The target was a putative membrane protein from the bacterium Dinghuibacter, and the sequence used here may represent just one domain of it. The binding site was a mostly helical surface: one stretch rich in serine and alanine, and a neighboring stretch carrying histidines, a methionine and an arginine.

Target sequence: MKKNFSGVALLLMALVACHGSSGSGDAAAEAPAKQDSSNITGPVSASRGDQDFMSAVAEAGMTEIQASRTAEQMASHPRVKDFATMMVQDHGHWGDELKALAQARNVSLPAAISSSHQAAVNALQKLHEGAFDRHYMAMMVHDHEGAVKDFETAEKTVRDTALLRFLKEKLPMIKMHLDSAMAIGKAL

The binder was a helical minibinder of 68 residues.

Starting sequence: SRADFMRENFSASRIRFLGQALREAADDDPEAAEIFRLYEENRAAGAEDVDDFDDEFLEKLHRWLFGD

Modelled complex:
Amino acid sequence: MKKNFSGVALLLMALVACHGSSGSGDAAAEAPAKQDSSNITGPVSASRGDQDFMSAVAEAGMTEIQASRTAEQMASHPRVKDFATMMVQDHGHWGDELKALAQARNVSLPAAISSSHQAAVNALQKLHEGAFDRHYMAMMVHDHEGAVKDFETAEKTVRDTALLRFLKEKLPMIKMHLDSAMAIGKAL
Amino acid sequence: SRADFMRENFSASRIRFLGQALREAADDDPEAAEIFRLYEENRAAGAEDVDDFDDEFLEKLHRWLFGD
Repeated sequence: MKKNFSGVALLLMALVACHGSSGSGDAAAEAPAKQDSSNITGPVSASRGDQDFMSAVAEAGMTEIQASRTAEQMASHPRVKDFATMMVQDHGHWGDELKALAQARNVSLPAAISSSHQAAVNALQKLHEGAFDRHYMAMMVHDHEGAVKDFETAEKTVRDTALLRFLKEKLPMIKMHLDSAMAIGKAL
Repeated sequence: SRADFMRENFSASRIRFLGQALREAADDDPEAAEIFRLYEENRAAGAEDVDDFDDEFLEKLHRWLFGD
């Protein structure tokens, strides 16, 4: 099961867990996290597949930021804190780029992470010291393995050329995140 | 119900990842240790998909993660 916790699970979680809001009784079955429709001014100009990919990437990035802000506060090892700061910065920048792509296409993105992703962050917050550090780095390895796989799959299916450039630009950077997370995790 | 919420919103792989967090927490958190024991009992009985896990485990896991 270990190799199947990859980013297929991450994107699959986002796509499958498209029900979204944090414990709200109004969440539609299979609906994504609550969408932010502010600034939508016209018809959507993206395929359903491209919309689903943008939503999944946005939610994954918000999850990485939330987990990594937690690690900035709670991690014990300086290397783990430094990695967490890089995650907040890089996924923040990528999130801003993705918001601009979505807005130009009148695509709404999720405003919050799914209950499943929130559960992962909440579980992390139950841990301390070495257990925290090990679990956070394992989460980052798992999430970035999945992201690599999902971006490689998306290269075959994304139709929007600017979105395709986005994922091709970020894929090497995601691989660098993965390599760093694996190296840090091994040293713990 | 809390168990229904977990079945509707969580994948099998997410449940297994949360099981790892329970294991890591168990040395310092008696509630996590009890929930981890329930997790292991369900897995030993063949639970693989979230629907295979019993209500007691899923309800206690939900409370551990989200509170009451």

In the starting model, the binder's Phe5, Phe10, Arg14 and Leu18, together with Trp64, Leu65 and Phe66 from its fourth helix, covered the target from Ser115 to Lys126. Phe17 and Glu24, on the binder's second helix, reached the region from Leu127 to Met139.

Each round applied one or more changes to the reference, meaning the best design so far. All structures and binding outcomes here are computer predictions, not laboratory measurements.

## Round 1: Positions 17, 23, 35 and 49

The first round combined Phe17 to Leu, Arg23 to Glu, Ile35 to Val and Asp49 to Glu. Of these, only Phe17 had steady contact with the target, resting against His135 and Met139. The variant was predicted to bind worse and was set aside.

Leu17 kept both partners and added the target's Ala138 and His142. However, the binder shifted, and its Arg14 traded hydrogen bonds with the target's Ser116 for a salt bridge to Asp143. That may have been a poor exchange, though no single change could be blamed.

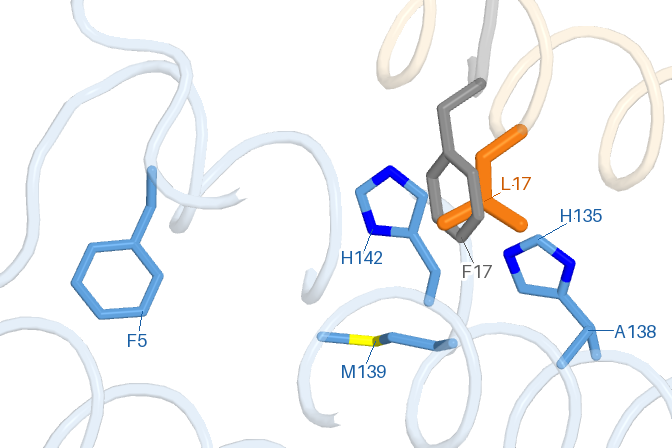
Phe17 to Leu, with the old side chain in gray, the new one in orange, and target residues including His135, Ala138, Met139 and His142 in blue. Only one of the repeated predictions is pictured each time, with dashes for its possible hydrogen bonds; a bond that most other predictions lack is treated as absent in the text.

## Round 2: Arg14 to Ile

Arg14, on the binder's second helix, hydrogen-bonded to both the backbone and side chain of the target's Ser116 and leaned on Ala120. Replacing it with isoleucine was expected to reduce affinity. Ile14 still touched Ser116 in a shifted pose, but a hydrocarbon side chain cannot form hydrogen bonds, which probably accounted for the loss.

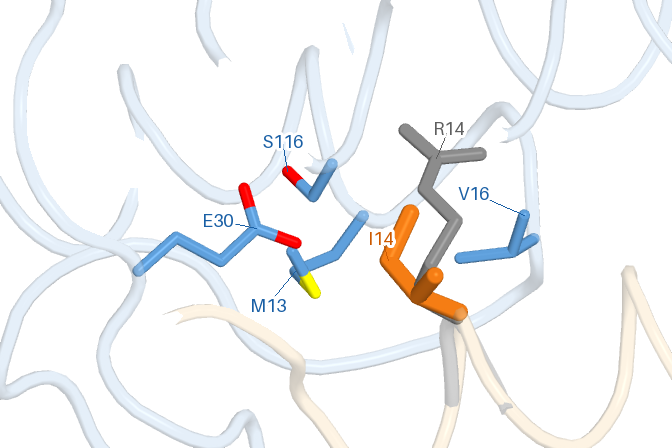
Arg14 to Ile near the target's Met13, Val16, Glu30 and Ser116, with the old binder overlaid on the new pose.

## Round 3: Leu18 to Gln

One helical turn along, the binder's Leu18 sat against the target's Ala119. Glutamine here was predicted to be very harmful, and the binder could no longer be placed with confidence. Alanine's methyl group offers an amide nothing to bond with, so the likely problem was burying a polar group in a nonpolar spot.

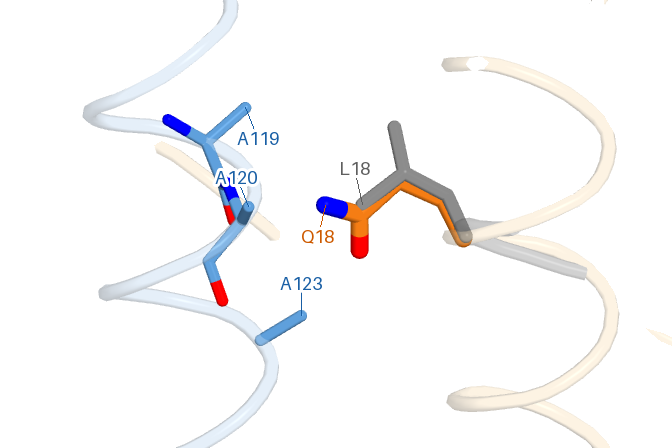
Leu18 to Gln, overlaid on the earlier pose beside the target's Ala119, Ala120 and Ala123.

## Round 4: Phe66 to Ser

Phe66 met the same target residue, Ala119, from the binder's fourth helix. With serine in its place, the design was predicted to bind far more weakly. Ser66 made no lasting contact and the binder moved, suggesting that the large ring had supplied hydrophobic cover that a short polar side chain could not.

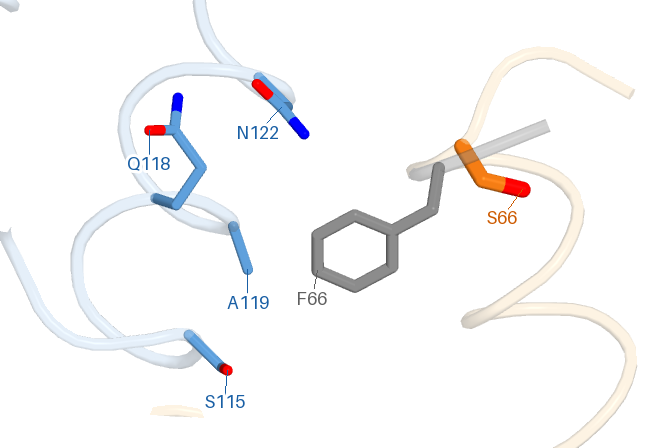
Phe66 to Ser, with the target's Ser115, Gln118, Ala119 and Asn122.

## Round 5: Four changes on the second helix

Arg14 to Lys, Arg16 to Lys, Leu18 to Met and Ala21 to Gly came together. Arg14 had bonded to the target's Ser116 and Leu18 had touched Ala119. Ala21 only grazed Ala123, Leu127 and His135, while Arg16 had no regular partner. The set was expected to reduce affinity sharply.

In the altered pose, Met18 still reached Ala119, but Lys14 touched Ser116 without the hydrogen bonds. Glycine also tends to destabilize helices, so several costs may have added up.

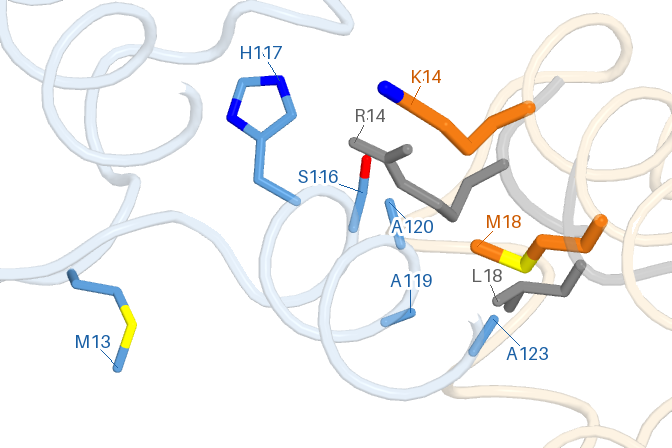
Arg14 to Lys and Leu18 to Met, with target residues including Ser116, His117, Ala119 and Ala123.

## Round 6: Gln20 to Leu

The binder's Gln20 lay at the rim of the interface, just brushing the target's His135. Leucine was predicted to be helpful, and this variant became the reference.

Leu20 touched His135 just as lightly, so its own contacts did not explain the gain. Leucine favors helices and may have steadied this part of the binder.

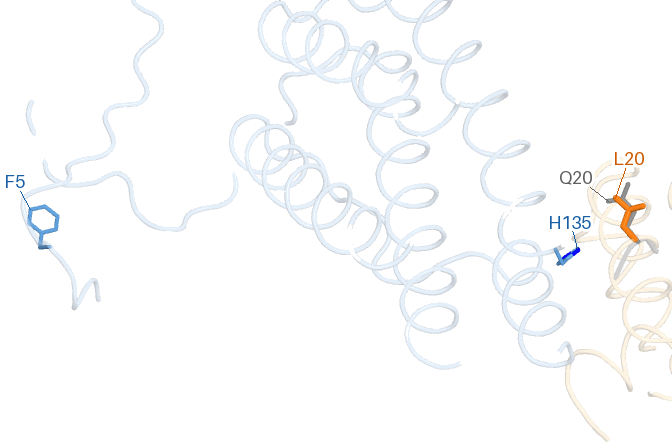
Gln20 to Leu beside the target's Phe5 and His135.

## Round 7: Positions 5, 17, 20 and 21

This round made the changes Phe5 to Ala, Phe17 to Leu, Leu20 to Lys and Ala21 to Leu. In the new reference, the binder's Phe5 lay on the target's Ser115, and Phe17 spanned His135, Ala138, Met139 and His142. Ala21 pressed against His135, which Leu20 skimmed. The combination was predicted to bind much worse.

No reliable pose emerged. Crowding by leucine at position 21 was one plausible cause, but it could not be separated from the other changes.

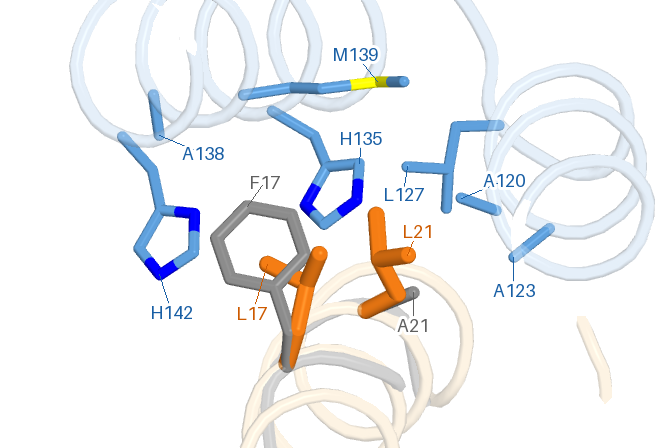
Ala21 to Leu and Phe17 to Leu, overlaid on the earlier pose near the target's Ala123, Leu127, His135 and Met139.

## Round 8: Phe17 to Leu

Here Phe17 to Leu was tried alone, removing the ring that lay across the target's His135, Ala138, Met139 and His142. The change was predicted to be harmless, though with no gain it was not kept.

The binder shifted, and Leu17 retained all of those partners except Ala138. An aliphatic side chain apparently served this patch about as well as an aromatic one.

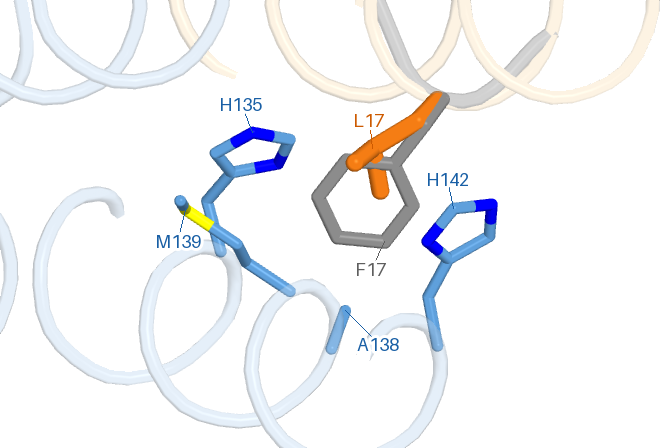
Phe17 to Leu against the target's His135, Ala138, Met139 and His142, with the old binder overlaid on the new pose.

## Round 9: Leu58 to Ile

Leu58, in the binder's fourth helix, had no steady contact with the target. The isoleucine variant was predicted to bind more weakly. Ile58 had no target partner either, so the contacts gave no explanation. Isoleucine branches closer to the backbone and might have disturbed the binder's own packing.

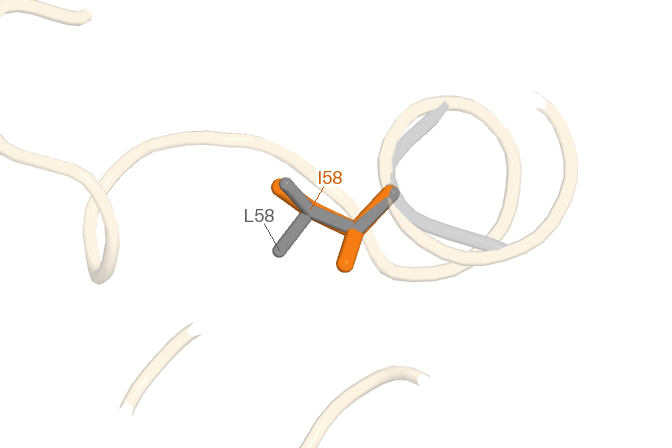
Leu58 to Ile, with the old binder overlaid on the new pose and no target residue near enough to show.

## Round 10: Arg14 to Ile alongside Leu20

Arg14 to Ile returned, now in the reference carrying Leu20, where the arginine still hydrogen-bonded to the target's Ser116. This time it was expected to reduce affinity greatly.

Ile14 touched Ser116 without bonding to it. Farther along the helix, Phe17 gained the target's Ala120 but lost His142, Ala21 came off His135, and Glu24 lost its salt bridge to Arg134. In this design, the arginine seemed to help seat the whole helix.

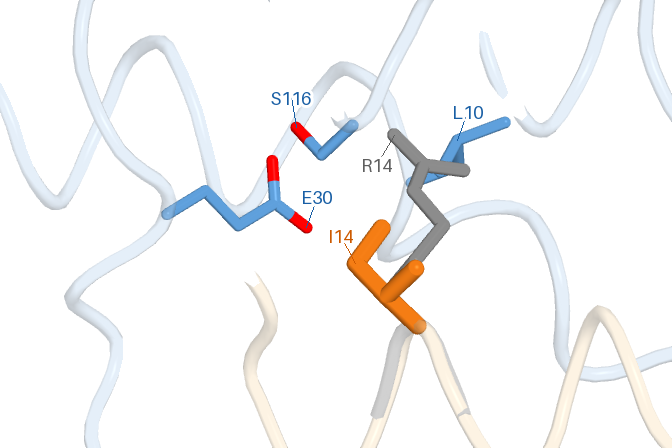
Arg14 to Ile near the target's Leu10, Glu30 and Ser116, with the old binder overlaid on the new pose.

## Round 11: Glu8 to Lys

Glu8, on the binder's first helix, did not consistently touch the target. Reversing its charge with lysine was predicted to be neutral, and the reference stayed. Lys8 found no partner either, as would suit a position outside the interface.

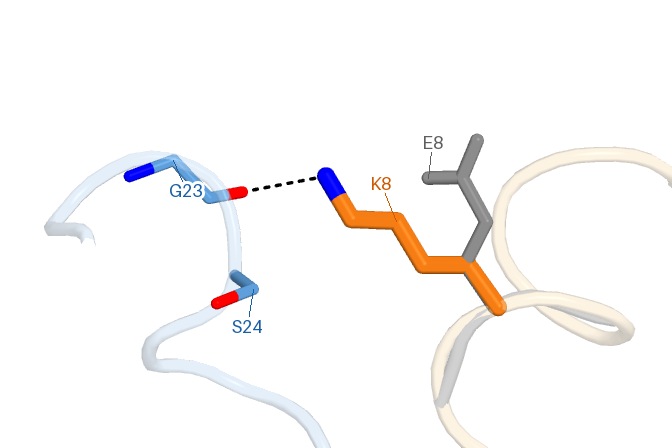
Glu8 to Lys with the target's Gly23 and Ser24, the old binder overlaid on the new pose.

## Round 12: Ala21 to Asn

The methyl group of the binder's Ala21 nestled against the target's His135. Asparagine was predicted to be severely harmful and left the binding pose uncertain. The space was probably too tight for a larger side chain, and asparagine's low preference for helices may have added to the cost.

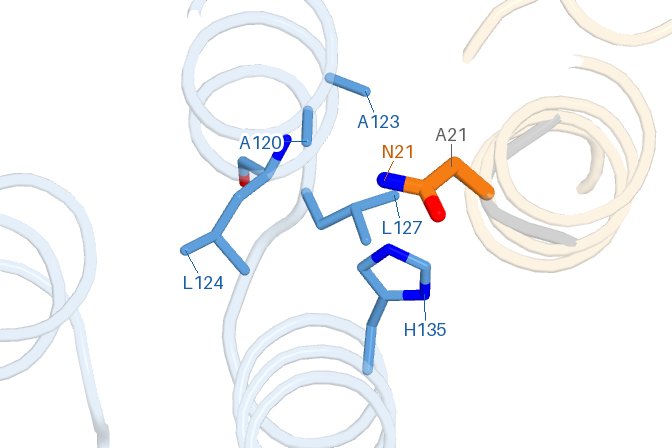
Ala21 to Asn, overlaid on the earlier pose among the target's Ala120, Ala123, Leu124, Leu127 and His135.

## Round 13: Positions 13, 14, 18 and 51

The changes were Ser13 to Pro, Arg14 to Ile, Leu18 to Ile and Asp51 to Gly. Ser13 had lightly touched the target's His142, Arg14 had bonded to Ser116, and Leu18 had rested on Ala119. Asp51, in a loop, had no steady target contact. This design was predicted to bind far worse.

Ile14 touched the target's Glu30 and Ser116 without hydrogen bonds, Ile18 reached Ala119 and Ala123, and neither Pro13 nor Phe17 held on to His142. Losing the arginine's bonds and putting proline in a helix were both reasonable suspects.

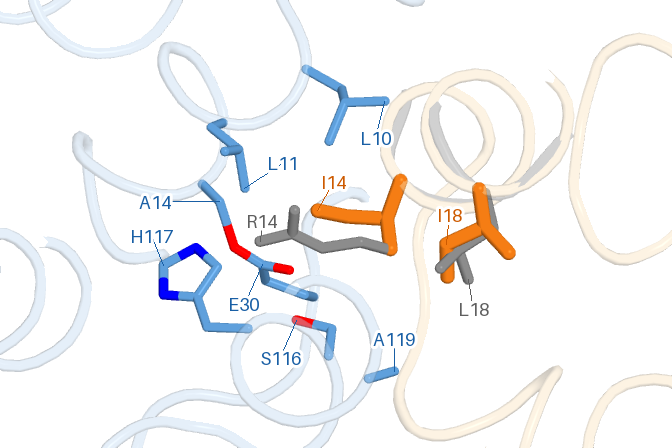
Arg14 to Ile and Leu18 to Ile near the target's Glu30, Ser116, His117 and Ala119, with the old binder overlaid on the new pose.

## Round 14: Leu18 to Ile

Next, Leu18 to Ile was tested alone, at the contact with the target's Ala119. Predicted affinity stayed about the same, so leucine remained.

Ile18 touched both Ala119 and Ala123. Set beside the glutamine result, this suggested that the position needed hydrophobic character more than an exact shape.

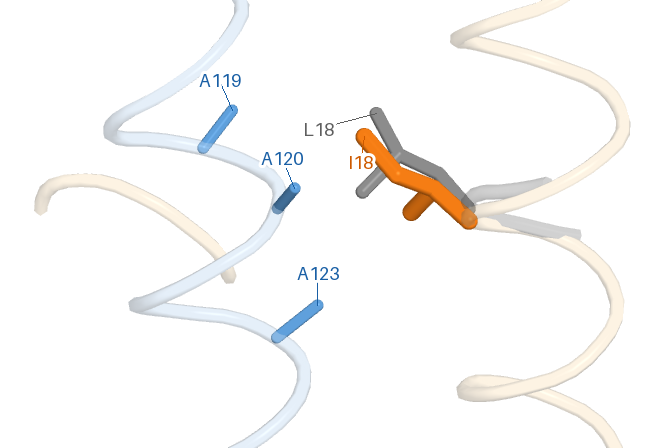
Leu18 to Ile beside the target's Ala119, Ala120 and Ala123, with the old binder overlaid on the new pose.

## Round 15: Phe5 to Met

The binder's Phe5 reached from the first helix to the target's Ser115. With methionine there, the design was predicted to bind about as well, and the reference was unchanged.

Met5 made no steady contact, but the binder moved so that its Ser13 hydrogen-bonded to the target's His142 and its Phe66 met Gln118. Either the ring contributed little or these new contacts compensated.

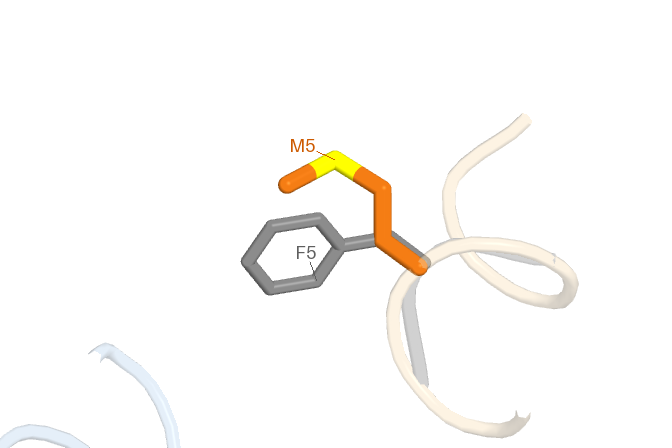
Phe5 to Met, with the old binder overlaid on the new pose and no target residue close enough to draw.

## Round 16: Ala21 to Ser

Ala21, tucked against the target's His135, was now changed to serine. This was predicted to be harmless but no improvement, and alanine stayed.

Ser21 preserved the contact and added a hydrogen bond to His135. Since a small polar residue was tolerated, size looked a likelier explanation than polarity for the asparagine result.

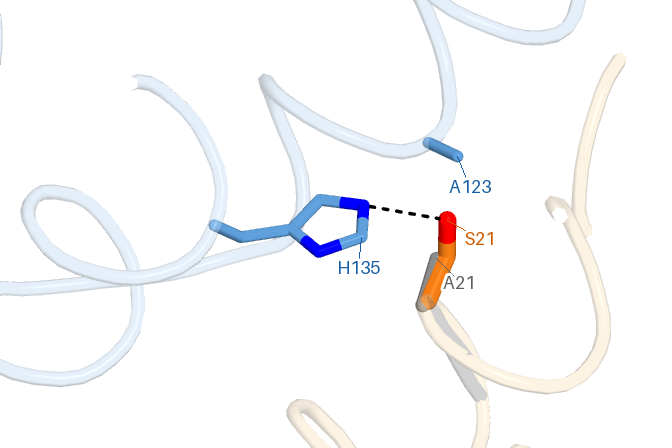
Ala21 to Ser with the target's Ala123 and His135, the old binder overlaid on the new pose.

## Round 17: Positions 14, 17, 49 and 65

This round joined Arg14 to Ile, Phe17 to Leu, Asp49 to Glu and Leu65 to Thr. Arg14 had bonded to the target's Ser116, Phe17 had covered the patch from His135 to His142, and Asp49 had no steady target partner. Leu65 had touched Ala119 and Ala123 and made a backbone hydrogen bond to Asn122. Together, the changes were expected to enhance affinity, and all four entered the reference.

The binder settled into a shifted pose. Ile14 lay on Ser116, Leu17 touched His135, Met139 and His142, and Thr65 kept Ala119 and the bond to Asn122. Glu49 remained unengaged, while Ser13 gained a hydrogen bond to the target's His142.

Arg14 to Ile had twice been predicted to be harmful alone, so its effect appeared to depend on the accompanying changes. The new pose may have suited it better, but no single change could take the credit. The Ser13 bond was not a sufficient explanation either, having appeared in round 15 without a gain.

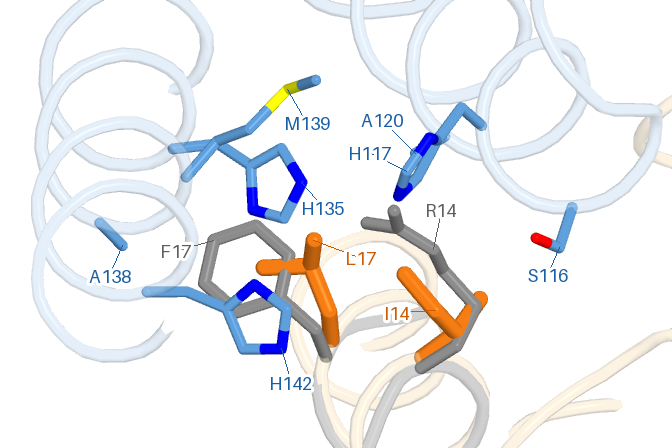
Phe17 to Leu and Arg14 to Ile near the target's Ser116, His135, Met139 and His142, with the old binder overlaid on the new pose.

## Round 18: Leu20 to Ala

The binder's Leu20 still made only glancing contact with the target's His135. Trimming it to alanine was expected to leave affinity about the same, and leucine was retained.

Ala20 brushed His135 in similar fashion. Both residues favor helices, which fitted the idea that this position acted through the binder's structure more than through side-chain bulk.

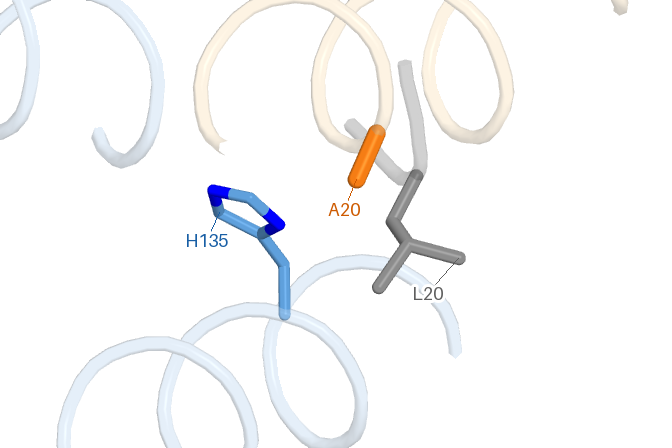
Leu20 to Ala beside the target's His135.

## The resulting design

The best design came from round 17 and was predicted to bind far more tightly than the start, with a confidently modelled interface. It carried Arg14 to Ile, Phe17 to Leu, Gln20 to Leu, Asp49 to Glu and Leu65 to Thr.

Final sequence: SRADFMRENFSASIIRLLGLALREAADDDPEAAEIFRLYEENRAAGAEEVDDFDDEFLEKLHRWTFGD

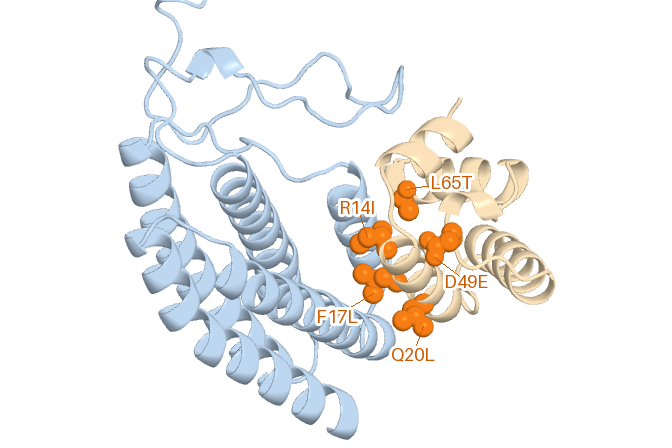
The final complex, with the target in pale blue, the binder in pale orange, and side chains that differ from the start as orange spheres.

## What this target wants

The predictions favored hydrophobic cover over the target's small residues around Ala119, supplied by the binder's Phe10, Leu18 and Phe66, with Trp64 against Ala123 and Lys126. Position 18 accepted leucine or isoleucine. Backbone hydrogen bonds linked binder positions 64 and 65 to the target's Lys126 and Asn122 in both the starting and final designs.

Across the site, they favored phenylalanine or leucine at binder position 17 against the target's His135, Met139 and His142, a small alanine or serine at 21, and leucine or alanine at 20. The best design also paired its Glu24 with the target's Arg134 and its Ser13 with His142. Position 14 preferred a hydrogen-bonding arginine opposite Ser116, except in the one combination where isoleucine worked.

The models argued against polar replacements at binder positions 18 and 66, larger side chains at 21, and removing Arg14 on its own. They also warned against assuming that a conservative change away from the interface, such as Leu58 to Ile, carries no cost.